# Shaping a nanobody against a bacterial CRM domain

The target is a CRM domain-containing protein from a Gammaproteobacteria bacterium, and the binder is a nanobody. Every structure and binding outcome here comes from computation, with nothing measured.

Target sequence: MHLSNADKKRFRTIGHKLNPVVIIAQKGLTENIRKEIERALTKQEVIKIKLITCSREDKKAMTEFICGKFGAQCIQSIGHMILLYRSSQKAEPRSS

Starting nanobody: QVQLQESGGGLVQAGGSLRLSCVASGRISSSAMDVWFRQAPGKERKFVAAIQGNSISYAESVKGRFTISRDNAKNTVHLQMNSLKPEDTAVYYCHSINFPRSLPYWGKGTQVTVSS

Computed backbone of the complex, before any changes:
């Protein structure tokens, strides 16, 4: 399901109060971090992740990588934080 | 220091294929994330594909047509581009994000031009 601009604004307001579920730093996107992101997205449609990178382009690259990997949409990117959305109504099929 | 060198660009007709390579001239951490970006004239650089370990991600616009792979023995990342469209015309850049030190490495780019 696609988010409308109004839905994005609403979720950004909710997300402002969230604590990051993971911090991606020196070791990158480790196996444990991947599992935790999946668990968090299974429980909540909106999660916050802290990305510690050395450039805007690195943050953009990591954000796009995460979104593609988890079937999520980045709805906000400010400072070291990103807000991800994934609909709970649509499960990503493992086997097709 | 690590240098990245892209190759494999060129002129190709729509529907054709190209294979880009990115060779690193030094050691890159096994945990590094290797990324292909592209930049069309007058536009910002856009994500194309990334690989980190066994995890791979693609931009929606290239899914099913492009394949990223890594040859660790040769310290090389490849981008196989099939079913090319004029919209794929851009300079393609190889980029590596070297965790844990967070030192970014960029290549100089290779031009891909897809004619109709």
């Amino acid at each position: 399901m696609h988010l409308s601009n109004a839905d994005k604004k609403r979720f950004r307001t909710i997300g402002h109060k969230l604590n990051p579920v993971v911090i991606i730093a020196q070791k990158g996107l480790t196996e444990n971090i991947r599992k935790e992101i999946e668990r968090a997205l299974t429980k909540q449609e909106v999660i916050k992740i802290k990305l510690i990178t050395c450039s805007r382009e690195d943050k953009k690259a990591m954000t796009e990588f995460i979104c593609g990997k988890f079937g999520a949409q980045c709805i906000q990117s400010i400072g070291h934080m990103i807000l991800l959305y994934r609909s709970s109504q649509k499960a990503e099929p493992r086997s097709s | 220091q690590v240098q990245l060198q892209e190759s494999g660009g060129g002129l190709v007709q729509a529907g054709g294929s190209l294979r880009l390579s990115c060779v690193a001239s030094g050691r890159i951490s096994s945990s590094a994330m290797d990324v292909w970006f592209r930049q069309a004239p007058g536009k910002e650089r856009k994500f194309v594909a990334a690989i980190q370990g066994n995890s791979i991600s693609y931009a929606e616009s290239v899914k099913g047509r492009f394949t990223i792979s890594r040859d660790n023995a040769k310290n090389t990342v490849h981008l196989q581009m099939n079913s090319l469209k004029p919209e794929d015309t851009a300079v393609y850049y190889c980029h590596s994000i070297n965790f844990p030190r967070s030192l970014p490495y960029w290549g100089k780019g290779t031009q891909v031009t897809v004619s109709s």

The target's site combines helical residues (Glu31, Arg34 and much of Asp58 to Lys69) with loops that include Ala25 to Thr30, Thr53 and Cys54. Numbering runs sequentially along each chain, without an antibody scheme. Each mutant alters the current lead, initially the starting nanobody, and is compared with it.

## The nanobody's binding loops

Q: The starting nanobody has no reliable pose, so its contacts are unknown. What does Ala50→Thr + Phe99→Leu do in CDR2 and CDR3?

A: Computed binding goes down, and the pair is dropped. The pose remains uncertain, offering no structural explanation.

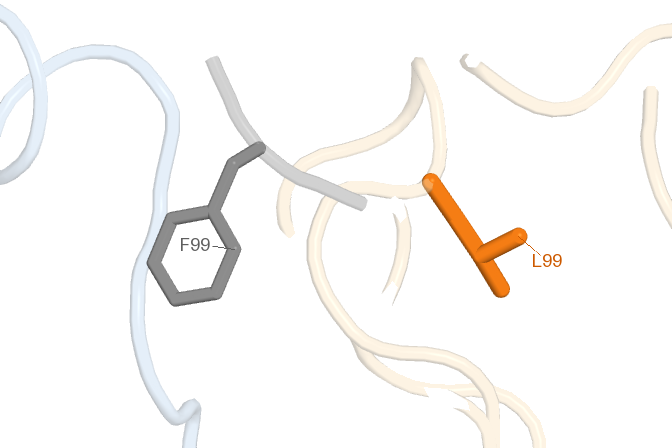
Phe99→Leu, with the old binder laid onto the new pose and the old side chain gray, the new one orange and no target residue (blue in other close-ups) near enough to draw. These views use one predicted model apiece and draw its polar contacts as dashes; only those that persist from model to model count as bonds in the text.

Q: What about Met33→Trp + Ile97→Tyr, in CDR1 and CDR3, where the original contacts are equally unknown?

A: This mutant underperforms in silico and is set aside. Both side chains grow into aromatics, but without a trustworthy pose, crowding is only a guess.

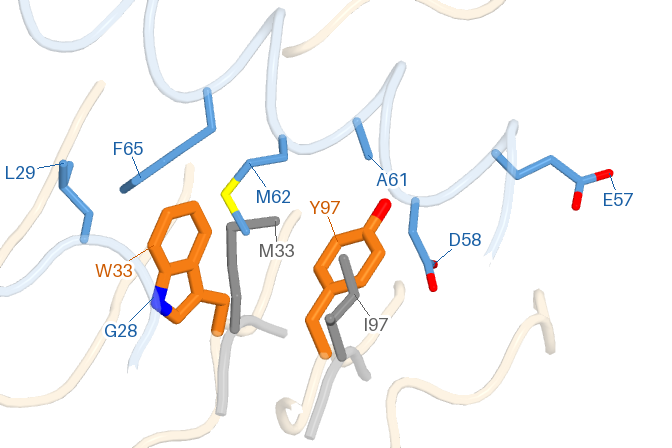
Met33→Trp + Ile97→Tyr, with target residues including Asp58, Ala61, Met62 and Phe65.

Q: Ile56 in CDR2 also has no known partner. How does Ile56→Thr fare?

A: It is predicted to boost binding and becomes the current lead. A pose emerges, with Thr56 grazing target Phe65. So light a touch explains little, though a polar group may suit a position with little to bury.

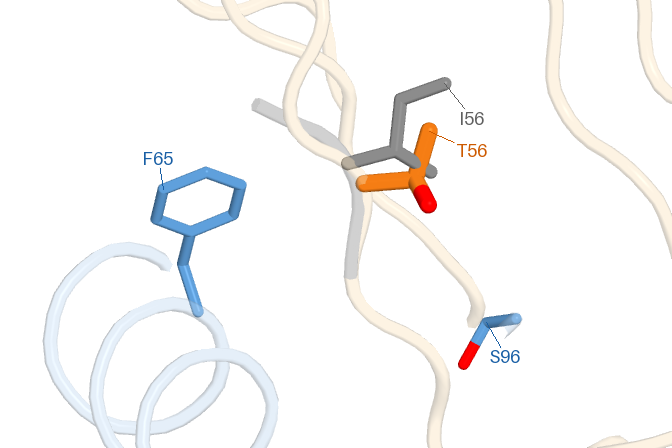
Ile56→Thr, with target Phe65 and Ser96.

## Around target Ala61, Phe65 and Lys69

Q: Val35 in CDR1 rests against target Ala61, while Ser55 in CDR2 leans on and hydrogen-bonds to target Lys69. What follows from Val35→Leu + Ser55→Met?

A: Computed binding goes up, and both are kept. Leu35 retains Ala61, and Met55 reaches target Leu29, Thr30 and Arg34. The nanobody's Gln52 gains hydrogen bonds to the target backbone at Lys27 and Leu29, although its His95 loses one to target Asp58. Engaging that loop plausibly helps, but neither substitution can be credited alone.

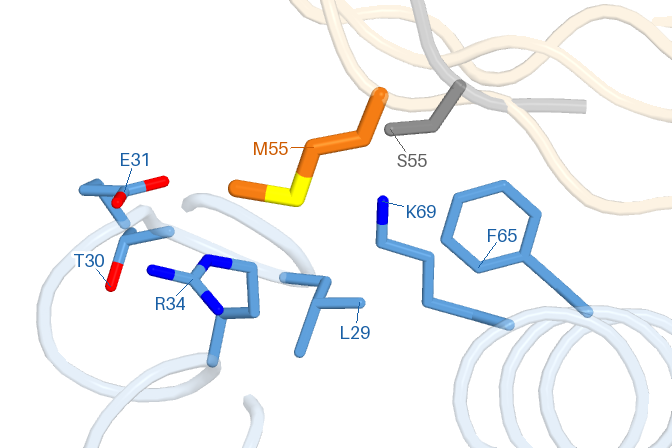
Ser55→Met, with target Leu29, Thr30, Arg34 and Lys69 among those drawn.

Q: In CDR2, Ala50 sits against target Phe65 and Ile51 just brushes it. What is the effect of Ala50→Asp + Ile51→Val?

A: The pair is predicted to diminish binding sharply and is discarded. No dependable pose survives. Burying a negative charge against an aromatic ring is a likely cost, though Val51 may contribute.

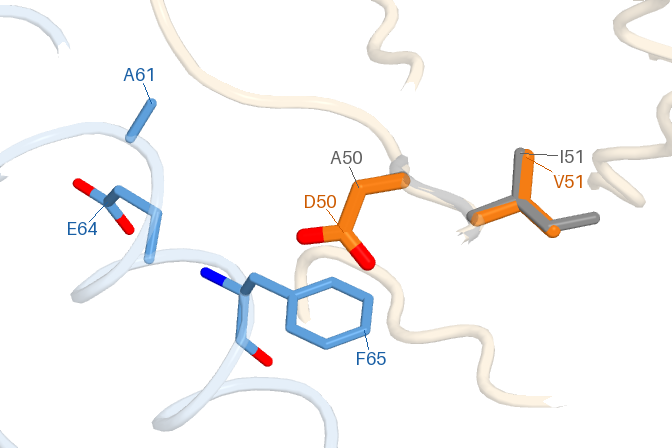
Ala50→Asp + Ile51→Val, laid onto the earlier pose beside target Ala61, Glu64 and Phe65.

Q: Met55 touches target Leu29, Thr30 and Arg34, and Pro100 in CDR3 skims target Gln26 and Cys54. What does Met55→Ile + Pro100→Ala bring?

A: The mutant outperforms in silico and takes the lead. Ile55 lies against target Leu29, Phe65 and Lys69, while Ala100 stays as peripheral as the proline. The nanobody's Gln52 also meets Phe65, though its Leu35 leaves Ala61. A compact, branched side chain may fit better between loop and helix, but the substitutions are not separated.

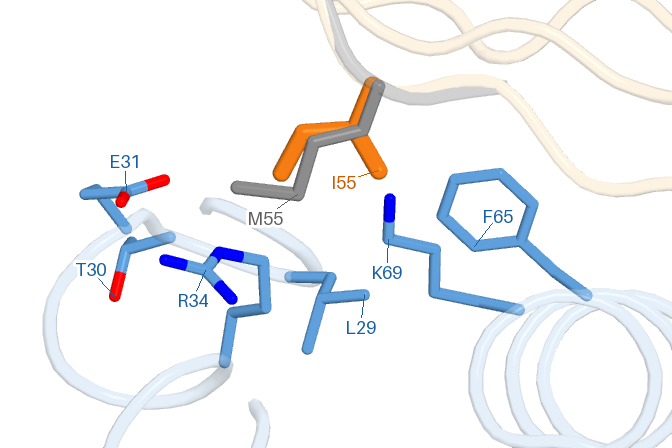
Met55→Ile, with target Leu29, Arg34, Phe65 and Lys69 among those drawn.

Q: Met33 contacts target Met62 and Phe65. What happens with Met33→Val?

A: Up goes computed binding, giving a new lead. Val33 keeps only Phe65, but the nanobody's Leu35 and Phe37 now reach target Ala61, and its Phe47 reaches Phe65. Replacing the long methionine may let these neighbors settle against the helix.

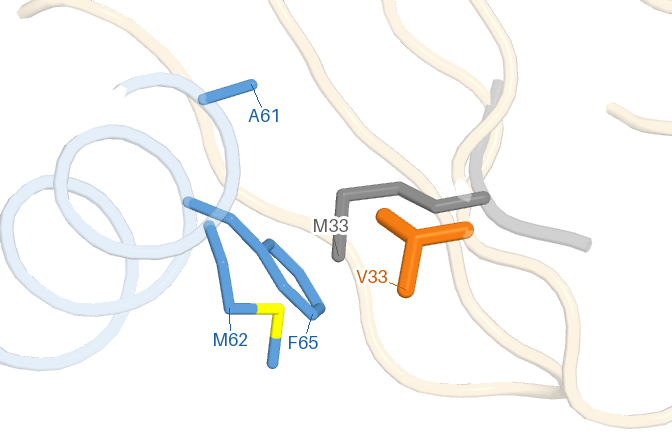
Met33→Val, with target Ala61, Met62 and Phe65.

Q: Ala50 abuts target Phe65. Ser57 in CDR2 lies along target Phe65, Gly68 and Lys69, hydrogen-bonding to the backbone of Phe65 and Lys69. How does Ala50→Phe + Ser57→Thr do?

A: It underperforms badly in silico, so the lead stands. The model can no longer place the nanobody reliably. Both substitutions add bulk close to the helix, and either could obstruct it.

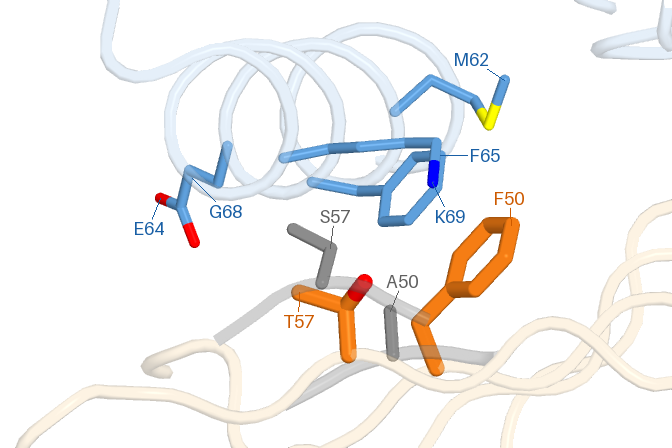
Ala50→Phe + Ser57→Thr, with target residues including Phe65, Gly68 and Lys69.

Q: Leu35 touches target Ala61, and Ile55 nestles among target Leu29, Arg34, Phe65 and Lys69. What comes of Leu35→Val + Ile55→Phe?

A: Computed binding falls steeply, and neither is kept. Val35 has no consistent contact. Phe55 trades Lys69 for target Thr30 and Glu31, and the nanobody's Trp106 loses a hydrogen bond to target Glu57. The valine may be too short, the ring too large, or both.

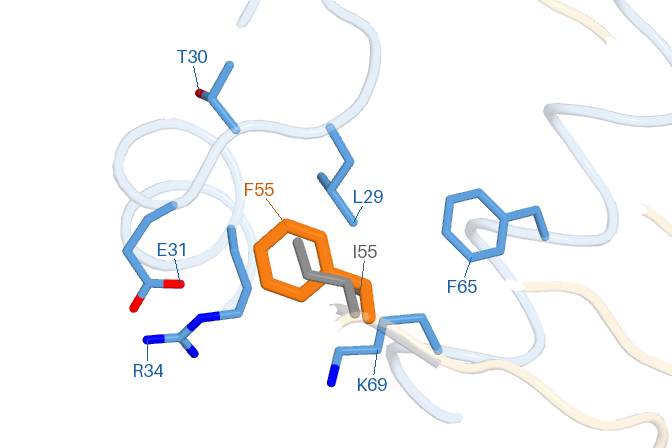
Ile55→Phe, with target residues including Leu29, Thr30, Glu31, Arg34 and Phe65.

Q: With Ile55 still among those same target residues, what does Ile55→Pro do?

A: Proline is predicted to diminish binding greatly and is rejected. It holds only Arg34, and a new hydrogen bond from the nanobody's Ser31 to the target's Gln26 backbone does not compensate. Lost packing and a constrained CDR2 backbone are likely causes.

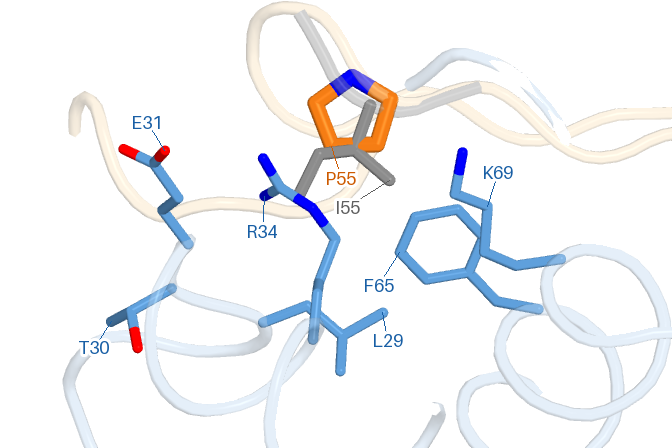
Ile55→Pro, with target Leu29, Arg34, Phe65 and Lys69 among those drawn.

## The target's Gln26 loop and Asp58 region

Q: Gly53 in CDR2 has no regular partner, while Ser57 hydrogen-bonds to the target backbone at Phe65 and Lys69. What is the result of Gly53→Tyr + Ser57→Gly?

A: Computed binding rises, and both carry forward. Tyr53 covers target Leu29 and Thr30 and hydrogen-bonds to the backbone of target Lys27. Gly57 merely skims the helix. The new hold on the loop may outweigh the serine's lost bonds, though only the combination is tested.

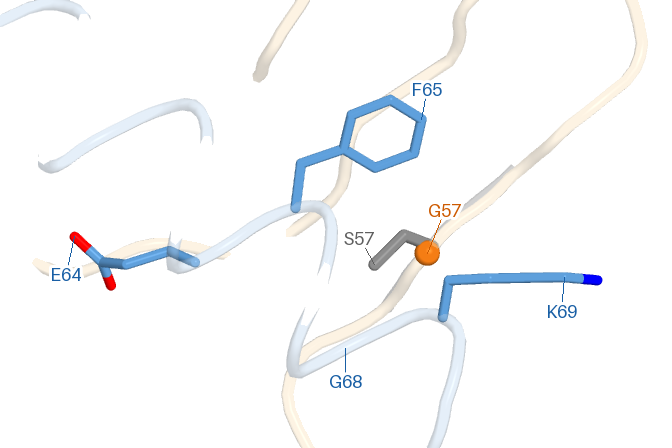
Ser57→Gly, with target Glu64, Phe65, Gly68 and Lys69.

Q: Ile97 in CDR3 rests on target Asp58. How does Ile97→Pro compare?

A: It underperforms by a wide margin in silico and is dropped. Pro97 still touches Asp58, to which the nanobody's His95 gains a hydrogen bond. However, the nanobody's Tyr53, Ile55 and Phe99 lose target Thr30, Leu29 and Gly28, respectively. Proline may reshape CDR3 and tilt the binder off that loop.

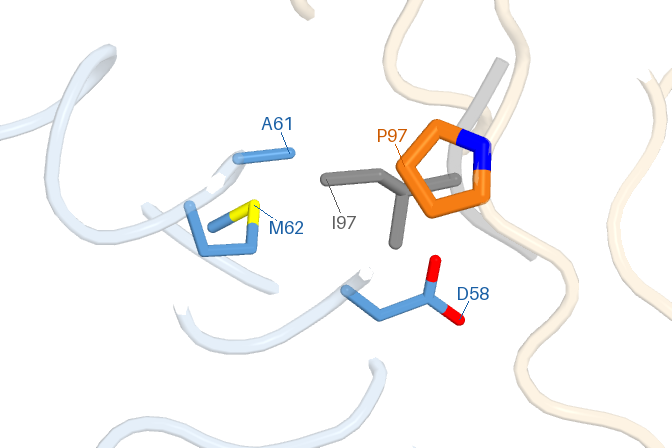
Ile97→Pro, with target Asp58, Ala61 and Met62.

Q: Val33 touches target Phe65. In CDR3, Phe99 spreads over target Ala25, Gln26, Gly28, Thr53 and Met62, and Pro104 grazes target Glu57. What does Val33→Leu + Phe99→Leu + Pro104→Ser do?

A: The trio is predicted to boost binding and becomes the current lead. Leu33 reaches both Met62 and Phe65, Leu99 keeps only Gln26, and Ser104 brushes target Asp58. Leu33 may take over covering Met62 from the departed ring, but with so much contact lost, the gain is not clearly explained.

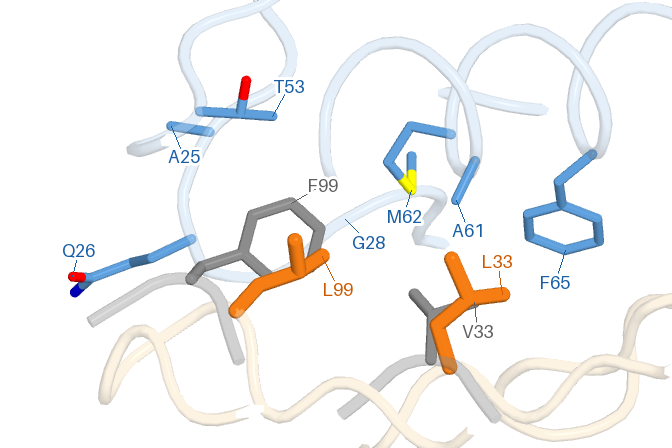
Val33→Leu + Phe99→Leu, with target residues including Gln26, Met62 and Phe65.

## CDR2 beside target Phe65

Q: Ala50 still sits against target Phe65. What does Ala50→Ile do on its own?

A: Computed binding drops heavily, so alanine stays. Ile50 touches Phe65, but the nanobody's Phe47 and Gln52 lose that ring, and its Leu35 loses target Ala61. A new salt bridge from nanobody Arg45 to target Glu57 is no rescue. The larger side chain probably props the surfaces apart, consistent with the losses in every mutant that enlarges position 50.

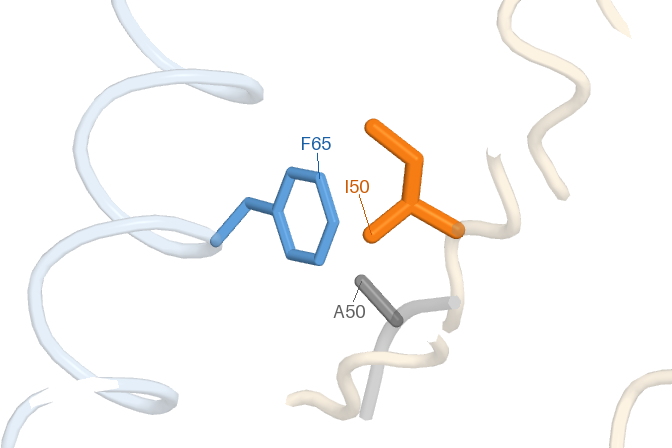
Ala50→Ile, with target Phe65.

Q: Ile55 contacts target Leu29, Arg34, Phe65 and Lys69. What about Ile55→Thr?

A: Computed binding is essentially unchanged, and the lead keeps isoleucine. Thr55 retains all but Leu29, while the nanobody's Lys63 loses its hydrogen bond to the target's Gly68 backbone. Both side chains branch near the backbone, so shape may matter more here than hydrophobicity.

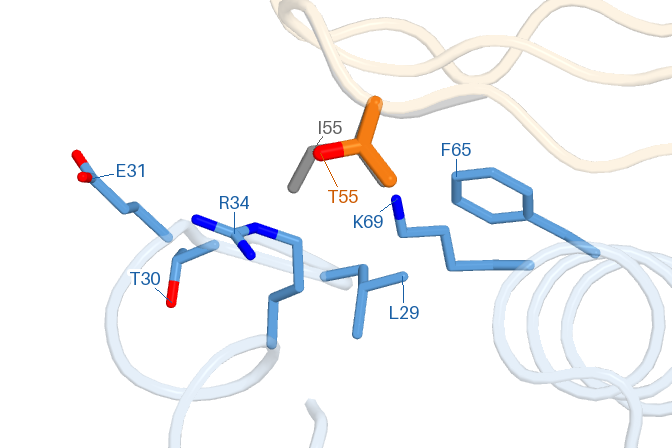
Ile55→Thr, with target Leu29, Arg34, Phe65 and Lys69 among those drawn.

Q: Thr56 lightly touches target Phe65 and Lys69. How does Thr56→Ser fare?

A: The two perform about equally in silico, and threonine remains. Ser56 makes the same faint contacts, suggesting that the methyl group contributes little.

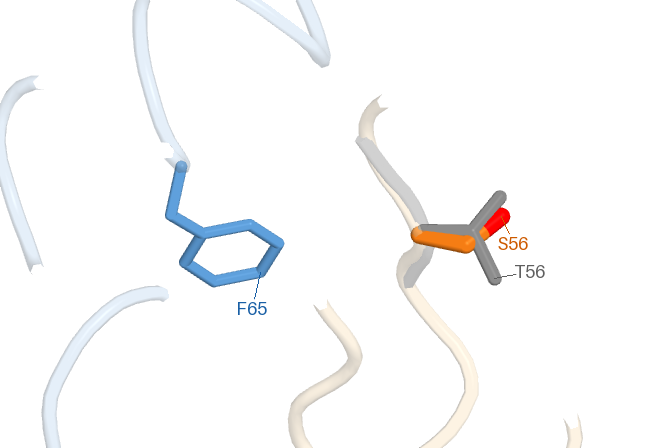
Thr56→Ser, with target Phe65.

## The whole interface

The best design is the lead produced by Val33→Leu + Phe99→Leu + Pro104→Ser. It has a confidently modelled interface and far better predicted binding than the start.

Final nanobody: QVQLQESGGGLVQAGGSLRLSCVASGRISSSALDLWFRQAPGKERKFVAAIQYNITGYAESVKGRFTISRDNAKNTVHLQMNSLKPEDTAVYYCHSINLARSLSYWGKGTQVTVSS

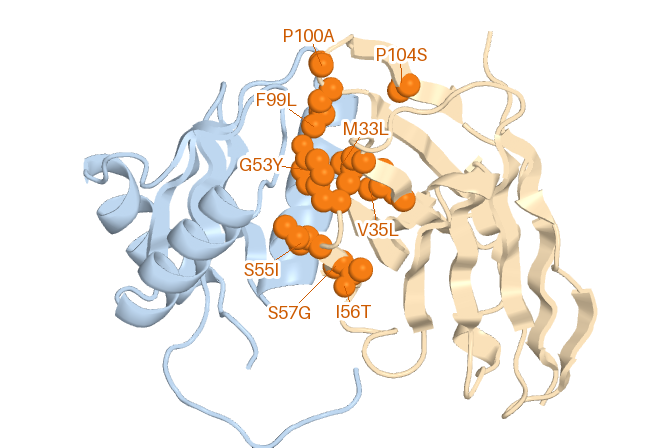
The final complex, with the target pale blue, the binder pale orange and side chains that differ from the start as orange spheres.

The predictions favor a snug enclosure of target Phe65 by the nanobody's Leu33, Phe47, Ala50, Gln52 and Ile55. On the binder, that means a branched hydrophobic side chain at 33, tiny alanine at 50 and a compact, branched one such as isoleucine or threonine at 55. Binder Leu35 adds hydrophobic contact with target Ala61, and a small polar residue suits position 56.

The target's Lys27 to Thr30 loop offers backbone hydrogen bonds, met by binder Gln52 and Tyr53, with the aromatic ring adding surface contact. CDR3 completes the interface, placing Ile97, Leu99 and Ser102 against target Asp58, Gln26 and Cys54, respectively.

The models argue against extra bulk at binder position 50 and proline at 55 or 97. Aspartate at 50 and phenylalanine at 55 are also suspect, though each is tested only alongside another substitution.